# Design review: a minibinder against a plant leucine-rich repeat protein

The target is a leucine-rich repeat-containing N-terminal plant-type domain-containing protein from Mesangiospermae, and the sequence may cover just one domain of it.

Target: MTMRGAKAALCFMAFLWSWTYGNGLLSPKGVNFEVQALMDIKESLVDPHGVLDNWDDDSVDPCSWTMVTCSPESLVIGLGTPSQSLSGTLSPSIGNLTNLQIVLLQNNNITGAIPRDIERLSKLHTLDISNNFFTGEFPPLLAT

Starting binder: MPNPIIKDDFYFVVREVDGERRLTAYRRGREVFDIDVSDLSDEEILALIKEHRRNYLANPEDYQPLQ

The two are predicted to dock like this:
């Protein structure tokens, strides 16, 4: 069972399909790559206060999720989780959110290295990782 | 082949160094400035970044890497 509602209300379904395909980096199976990247991030984090509980892999897009900011085109441009007592590690899948402009992770308990994958975020202009437990070298973003 | 100026080759990082919060601006991987923002709120830091980003977009020659 995969294509429920496809036969009913074709006009209505065409409108819904436009929203699905136009709002993110959909694969041929309709999986939103930004949703998947954010779910990978959720799985690497430890979230004792449940602030990421509305992040759900069944979502069409992540634009209503707590701490996720989208452009008018429903692309993820911001990820902001300051002061949420998050721990765990930052997933390399952050590098798949290629439209990110702003990442605010300050005042948490996140550990491990900052993934080098963050260097793929060519639109990133603001990164706050202060007051955490990140280790290792800070990667030189956009180094030649 | 054209070398696009990667739009995000001017970026800002806030991190903690030795008990101080530091705002560092980079252009093409090289430091442009690095200032102590420990006394600023998160909103003030973001406002400061926004001001510098606006100034950079208008006059990028004013933001040259140190050395």
């Amino acid at each position: 069972m995969t294509m429920r509602g496809a036969k009913a209300a074709l006009c209505f379904m065409a409108f819904l399909w436009s929203w699905t395909y136009g709002n993110g980096l959909l694969s041929p199976k309709g999986v939103n790559f930004e949703v998947q990247a954010l779910m990978d991030i959720k799985e690497s984090l430890v979230d004792p206060h449940g602030v990421l509980d509305n992040w759900d892999d069944d979502s069409v897009d992540p634009c209503s999720w707590t701490m996720v900011t989208c452009s008018p085109e429903s692309l993820v441009i911001g990820l902001g989780t300051p002061s949420q007592s998050l721990s765990g590690t930052l997933s390399p899948s952050i590098g798949n959110l290629t439209n990110l402009q702003i990442v605010l992770l300050q005042n948490n308990n996140i550990t491990g290295a900052i993934p080098r994958d963050i260097e793929r975020l060519s639109k990133l202009h603001t990164l706050d990782i202060s007051n955490n437990f990140f280790t290792g070298e800070f990667p030189p973003l956009l180094a030649t | 082949m054209p070398n696009p100026i990667i739009k995000d080759d001017f970026y800002f990082v806030v991190r903690e160094v030795d008990g101080e919060r530091r705002l560092t601006a980079y252009r093409r991987g090289r430091e442009v400035f690095d200032i102590d923002v420990s006394d600023l709120s998160d909103e003030e830091i973001l406002a400061l970044i926004k001001e510098h980003r606006r100034n950079y977009l208008a006059n990028p020659e004013d933001y040259q890497p140190l050395q």

The binder has 67 residues, so every residue numbered above 100 here belongs to the target. The site centers on the target's short T126–D128 strand and its flanking loops. The binder's first strand pairs with this stretch through the backbones of F12 and V14. To one side, binder Y11 and V13 meet a hydrophobic patch formed by F138, L141 and L142. Binder R21, on the second strand, forms a salt bridge with D128, while the first helix rests against L104, Q106 and H125.

All structures and binding changes here are computed, not measured, and reflect how favorably each variant's interface is predicted. Each round mutates the parent, meaning the best design so far.

## Round 1: E16D and I49R

Predicted binding favors the parent over this variant. E16, on the first strand, grazes target S130 and N131, and I49, on the helix, grazes T126. The variant has no reliable pose, so the effects of the shorter acid and the added positive charge cannot be traced.

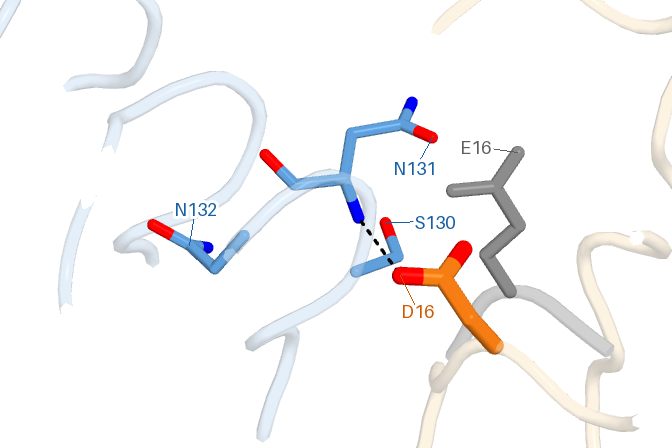
E16D beside target S130, N131 and N132, with the old side chain gray, the new one orange and target residues blue. Throughout, dashed lines are the polar contacts of just the one model drawn; the description keeps to bonds found in a majority of the models.

## Round 2: E16D

With E16D alone, the modelled complex seems far more loosely bound. Aspartate keeps the charge and is only one methylene shorter, yet the binder's placement becomes uncertain. The light contact of E16 with S130 and N131 does not explain so large a loss.

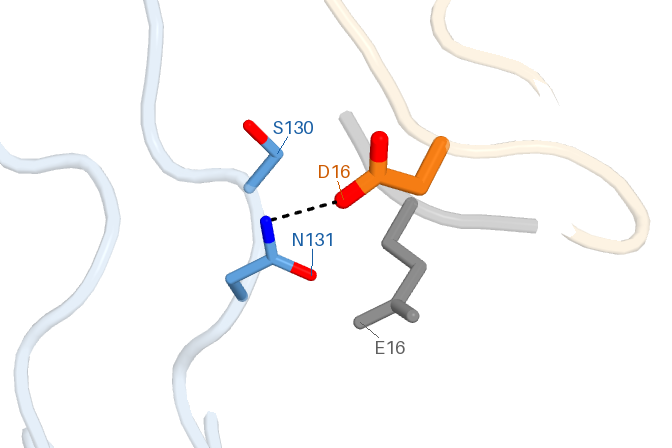
E16D beside target S130 and N131.

## Round 3: V14T and R21Y

Predicted affinity falls far below the parent's. V14 lies against D128 within the paired strand, while R21 forms the salt bridge to D128 and a hydrogen bond to S130. No dependable pose emerges. Losing the positive charge is a plausible cause, though the more polar threonine may contribute.

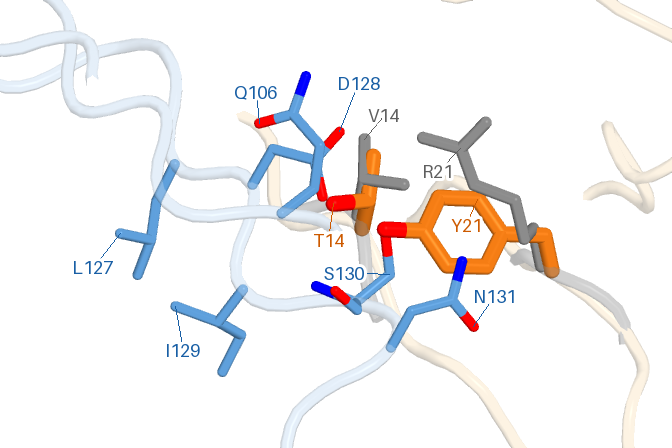
V14T and R21Y laid onto the parent's pose, near target L127, D128, I129 and S130.

## Round 4: F10I and V13F

The binding prediction is sharply down. On the parent's first strand, F10 brushes H125 and V13 sits against F138. A phenylalanine at 13 might crowd that patch, but the variant cannot be placed with confidence and neither mutation is tested alone.

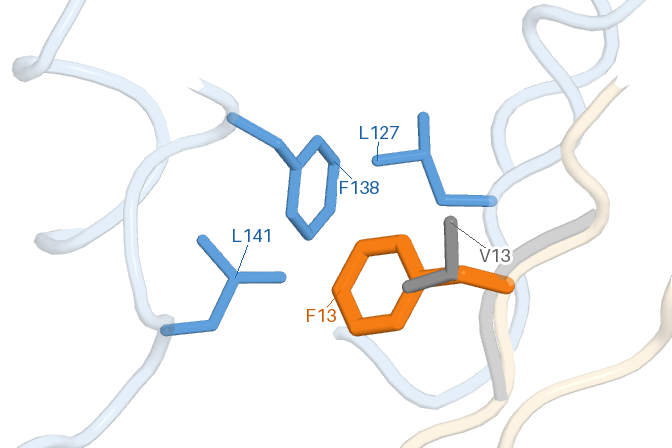
V13F laid onto the parent's pose, near target L127, F138 and L141.

## Round 5: D8Q and E16Y

The predicted advantage goes to the parent. Loop residue D8 only skims S122, as E16 does S130 and N131. Both acids become larger, neutral residues at the margins of the site, and their new contacts are unresolved, leaving the cause open.

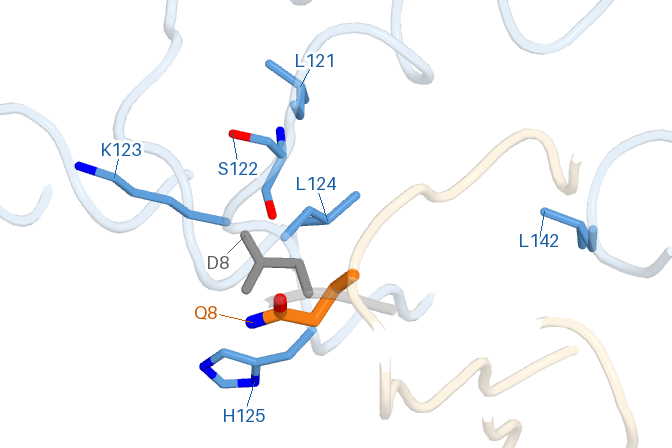
D8Q near the target's L121–H125 loop and L142.

## Round 6: I49T

With I49T, the complex is predicted to be more loosely bound. A smaller, polar side chain replaces the helix isoleucine that lightly meets T126. Lost hydrophobic packing, there or within the binder, may be responsible, although there is no trustworthy pose to check.

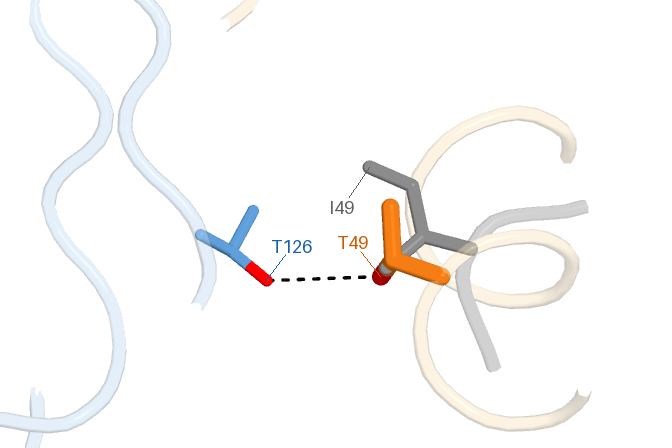
I49T beside target T126.

## Round 7: D8G and R21E

Computed affinity drops steeply relative to the parent. Glycine allows more flexibility in the loop near S122, and glutamate puts a negative charge where R21 pairs with D128. Repulsion is a reasonable inference, but the pose is uncertain and D8G could share the blame.

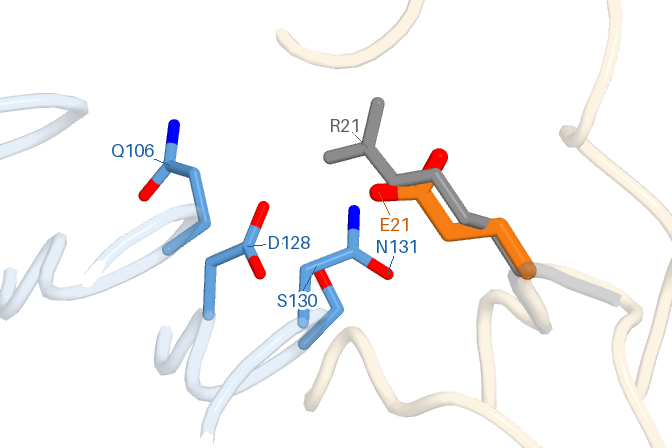
R21E laid onto the parent's pose, near target Q106, D128, S130 and N131.

## Round 8: F10Y and I49Q

Expected binding is down by a wide margin. Both mutations add polarity where the parent makes only glancing contact, F10 with H125 and I49 with T126. Those contacts do not account for the size of the loss, and the variant's own cannot be assigned.

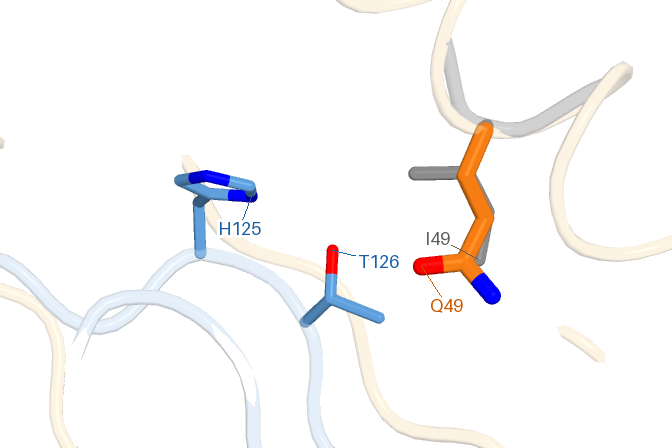
I49Q laid onto the parent's pose, near target H125 and T126.

## Round 9: F12M

The parent comes out ahead in predicted binding. F12 hydrogen-bonds to H125 and L127 through its backbone, which methionine could in principle do as well. The variant has no settled pose, and the parent's contacts offer no explanation.

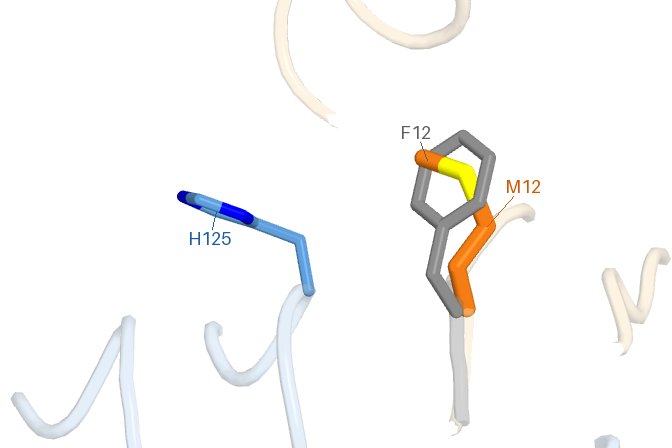
F12M beside target H125.

## Round 10: D8W and D9I

With this pair, the modelled complex seems less tightly bound. Two loop acids become bulky hydrophobic residues, where D8 just reaches S122 and D9 has no lasting target contact. The loop may be too exposed to suit them, but their placement is uncertain.

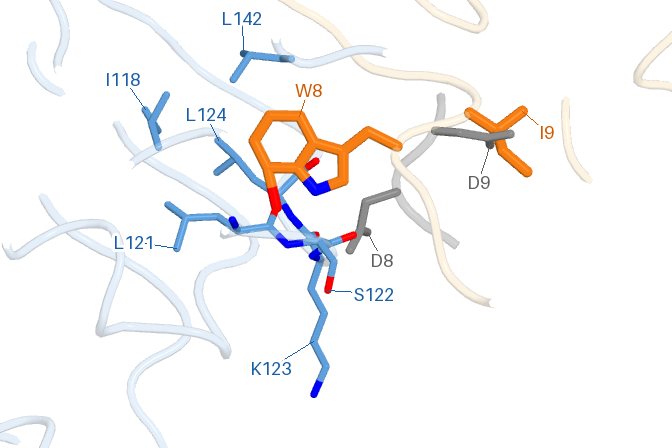
D8W and D9I near target I118, L121–L124 and L142.

## Round 11: Y26R and R28N

Predicted affinity is much lower than the parent's. Y26, on the second strand, brushes F138, while loop residue R28 has no regular target partner. A charge beside the hydrophobic patch may be unfavorable, though without a reliable pose or single mutants this stays a guess.

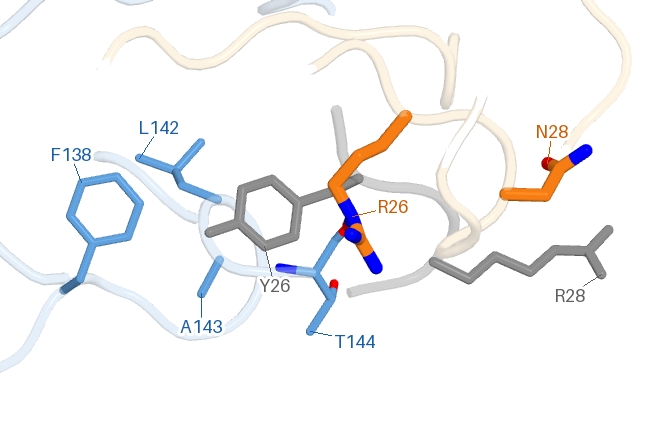
Y26R and R28N near target F138, L142, A143 and T144.

## Round 12: Y11W and Y26M

The binding prediction is up, and this variant replaces the starting design as parent. First-strand Y11 lies against H125, L141 and L142 and hydrogen-bonds to the L141 backbone. W11 gives up that bond and packs against H125 and F138, while M26 makes no steady contact in this model. The larger indole plausibly suits the hydrophobic patch, but this round does not separate the two mutations.

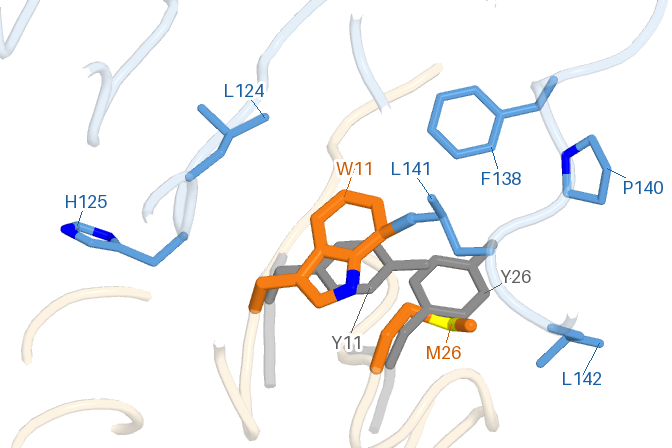
Y11W and Y26M near target H125, F138, P140, L141 and L142.

## Round 13: F12M

Predicted binding favors the variant, and M12 is carried forward. It keeps the backbone hydrogen bonds of F12 to H125 and L127, while binder D42 stops packing against Q106. These contacts do not explain the gain. The same mutation loses in round 9, so its effect depends on the background, which now includes W11 and M26.

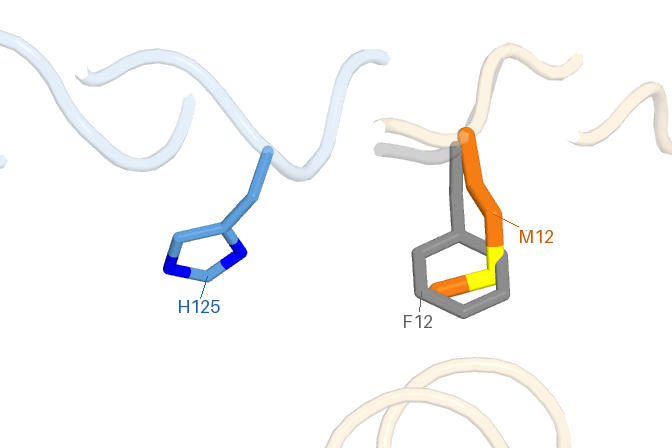
F12M beside target H125.

## Round 14: D8N and E16D

With both mutations, the modelled complex seems more tightly bound, and both join the parent. Where D8 only skims S122, N8 pairs with it backbone to backbone and also hydrogen-bonds to the K123 backbone. E16 rests against S130 in the outgoing parent; D16 keeps that contact and adds a hydrogen bond to the N131 backbone.

Together they may secure both ends of the paired strand. Since E16D alone is strongly unfavorable in round 2, either the changed background accommodates it or D8N outweighs its cost.

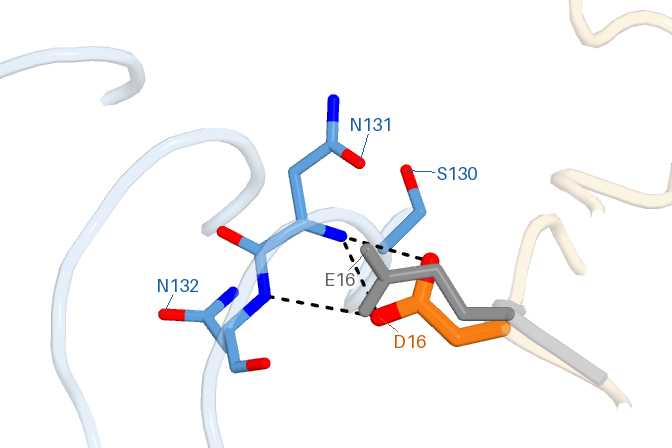
E16D beside target S130, N131 and N132.

## Round 15: I5A and R21M

Computed affinity falls far below the parent's. Loop residue I5 merely grazes E119, whereas R21 bridges to D128, hydrogen-bonds to S130 and lies against S130 and N131. Methionine offers a long side chain without the charge or hydrogen-bond donors, and no reliable pose results. As in rounds 3 and 7, losing R21 is the likely but unisolated cause.

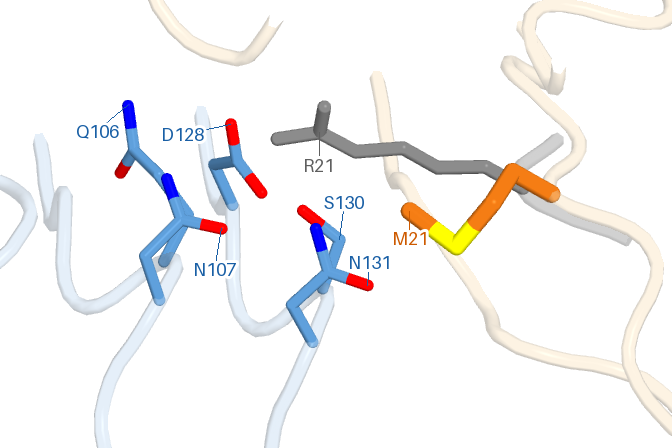
R21M near target Q106, N107, D128, S130 and N131.

## Round 16: V14Y and D16Q

Expected binding is sharply down. Tyrosine may be too large for the place V14 occupies against D128, and the longer glutamine may miss the bond from D16 to the N131 backbone. The variant's placement is too uncertain to confirm either idea.

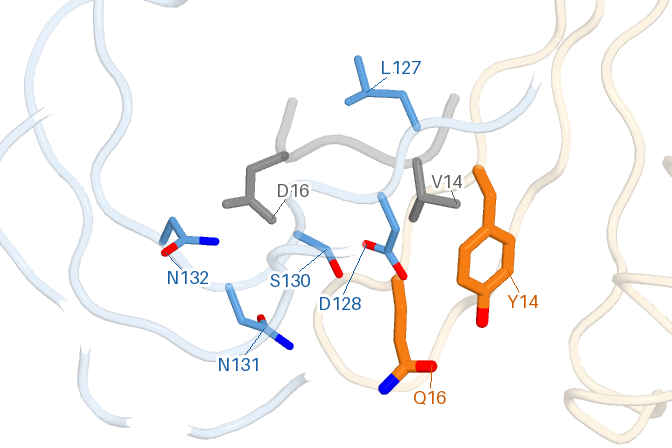
V14Y and D16Q near target L127, D128, S130, N131 and N132.

## Round 17: M26Y

Predicted binding is about a tie, so the parent keeps M26. In this parent, M26 touches L141. Y26 meets A143 instead, while binder I6 loses its packing against P140 and W11 its packing against L141. Restoring tyrosine makes little difference, which suggests that W11 drives the gain in round 12, although the background has since changed.

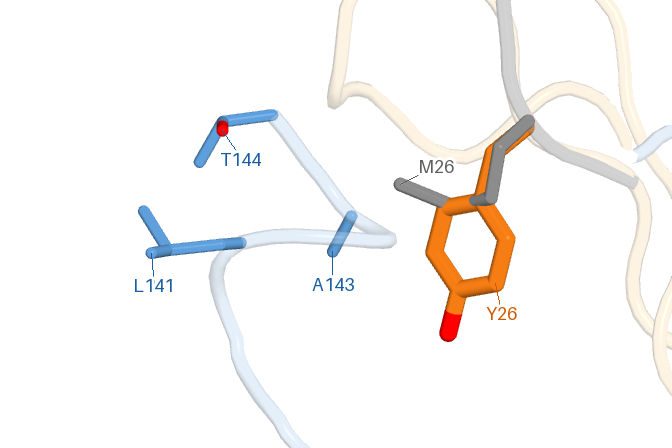
M26Y near target L141, A143 and T144.

## The resulting design

The best design is the round 14 variant, carrying D8N, Y11W, F12M, E16D and Y26M. It is predicted to bind far better than the start, and its interface is modelled with confidence.

Final binder: MPNPIIKNDFWMVVRDVDGERRLTAMRRGREVFDIDVSDLSDEEILALIKEHRRNYLANPEDYQPLQ

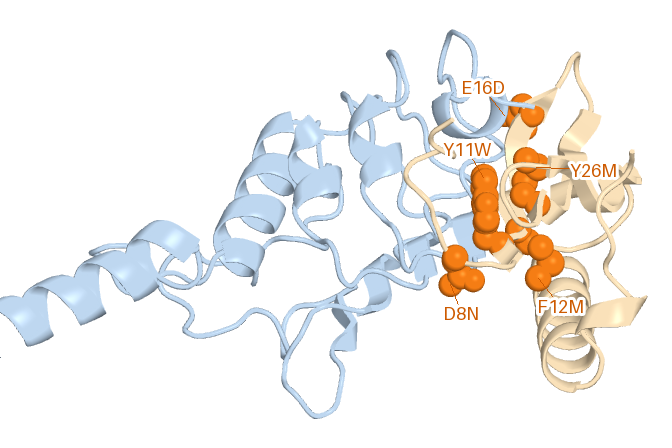
The whole final complex, with the target pale blue, the binder pale orange and side chains that differ from the start as orange spheres.

## What this target wants from a binder

The predictions favor a strand paired with target H125–S130 through the backbones of binder positions 12 and 14, flanked by short polar residues, N8 and D16, that bond to the target's loop backbones. Binder I6 extends the backbone bonding to E119. The hydrophobic patch at F138, P140 and L141 appears to suit a large aromatic at 11 beside a compact valine at 13, with either methionine or tyrosine at 26. Target D128 and S130 appear to want arginine at 21. On the helix, L46, I49 and R53 cover L104, T126 and H125, respectively.

The predictions disfavor every variant that replaces R21, puts an aromatic at 13 or 14, charges position 26 or makes position 49 polar, though among these only I49T is tested alone. Preferences at 12 and 16 are less fixed: F12M and E16D each weaken predicted binding in the starting design yet belong to the best one, so a rejected mutation can merit another test once its surroundings change.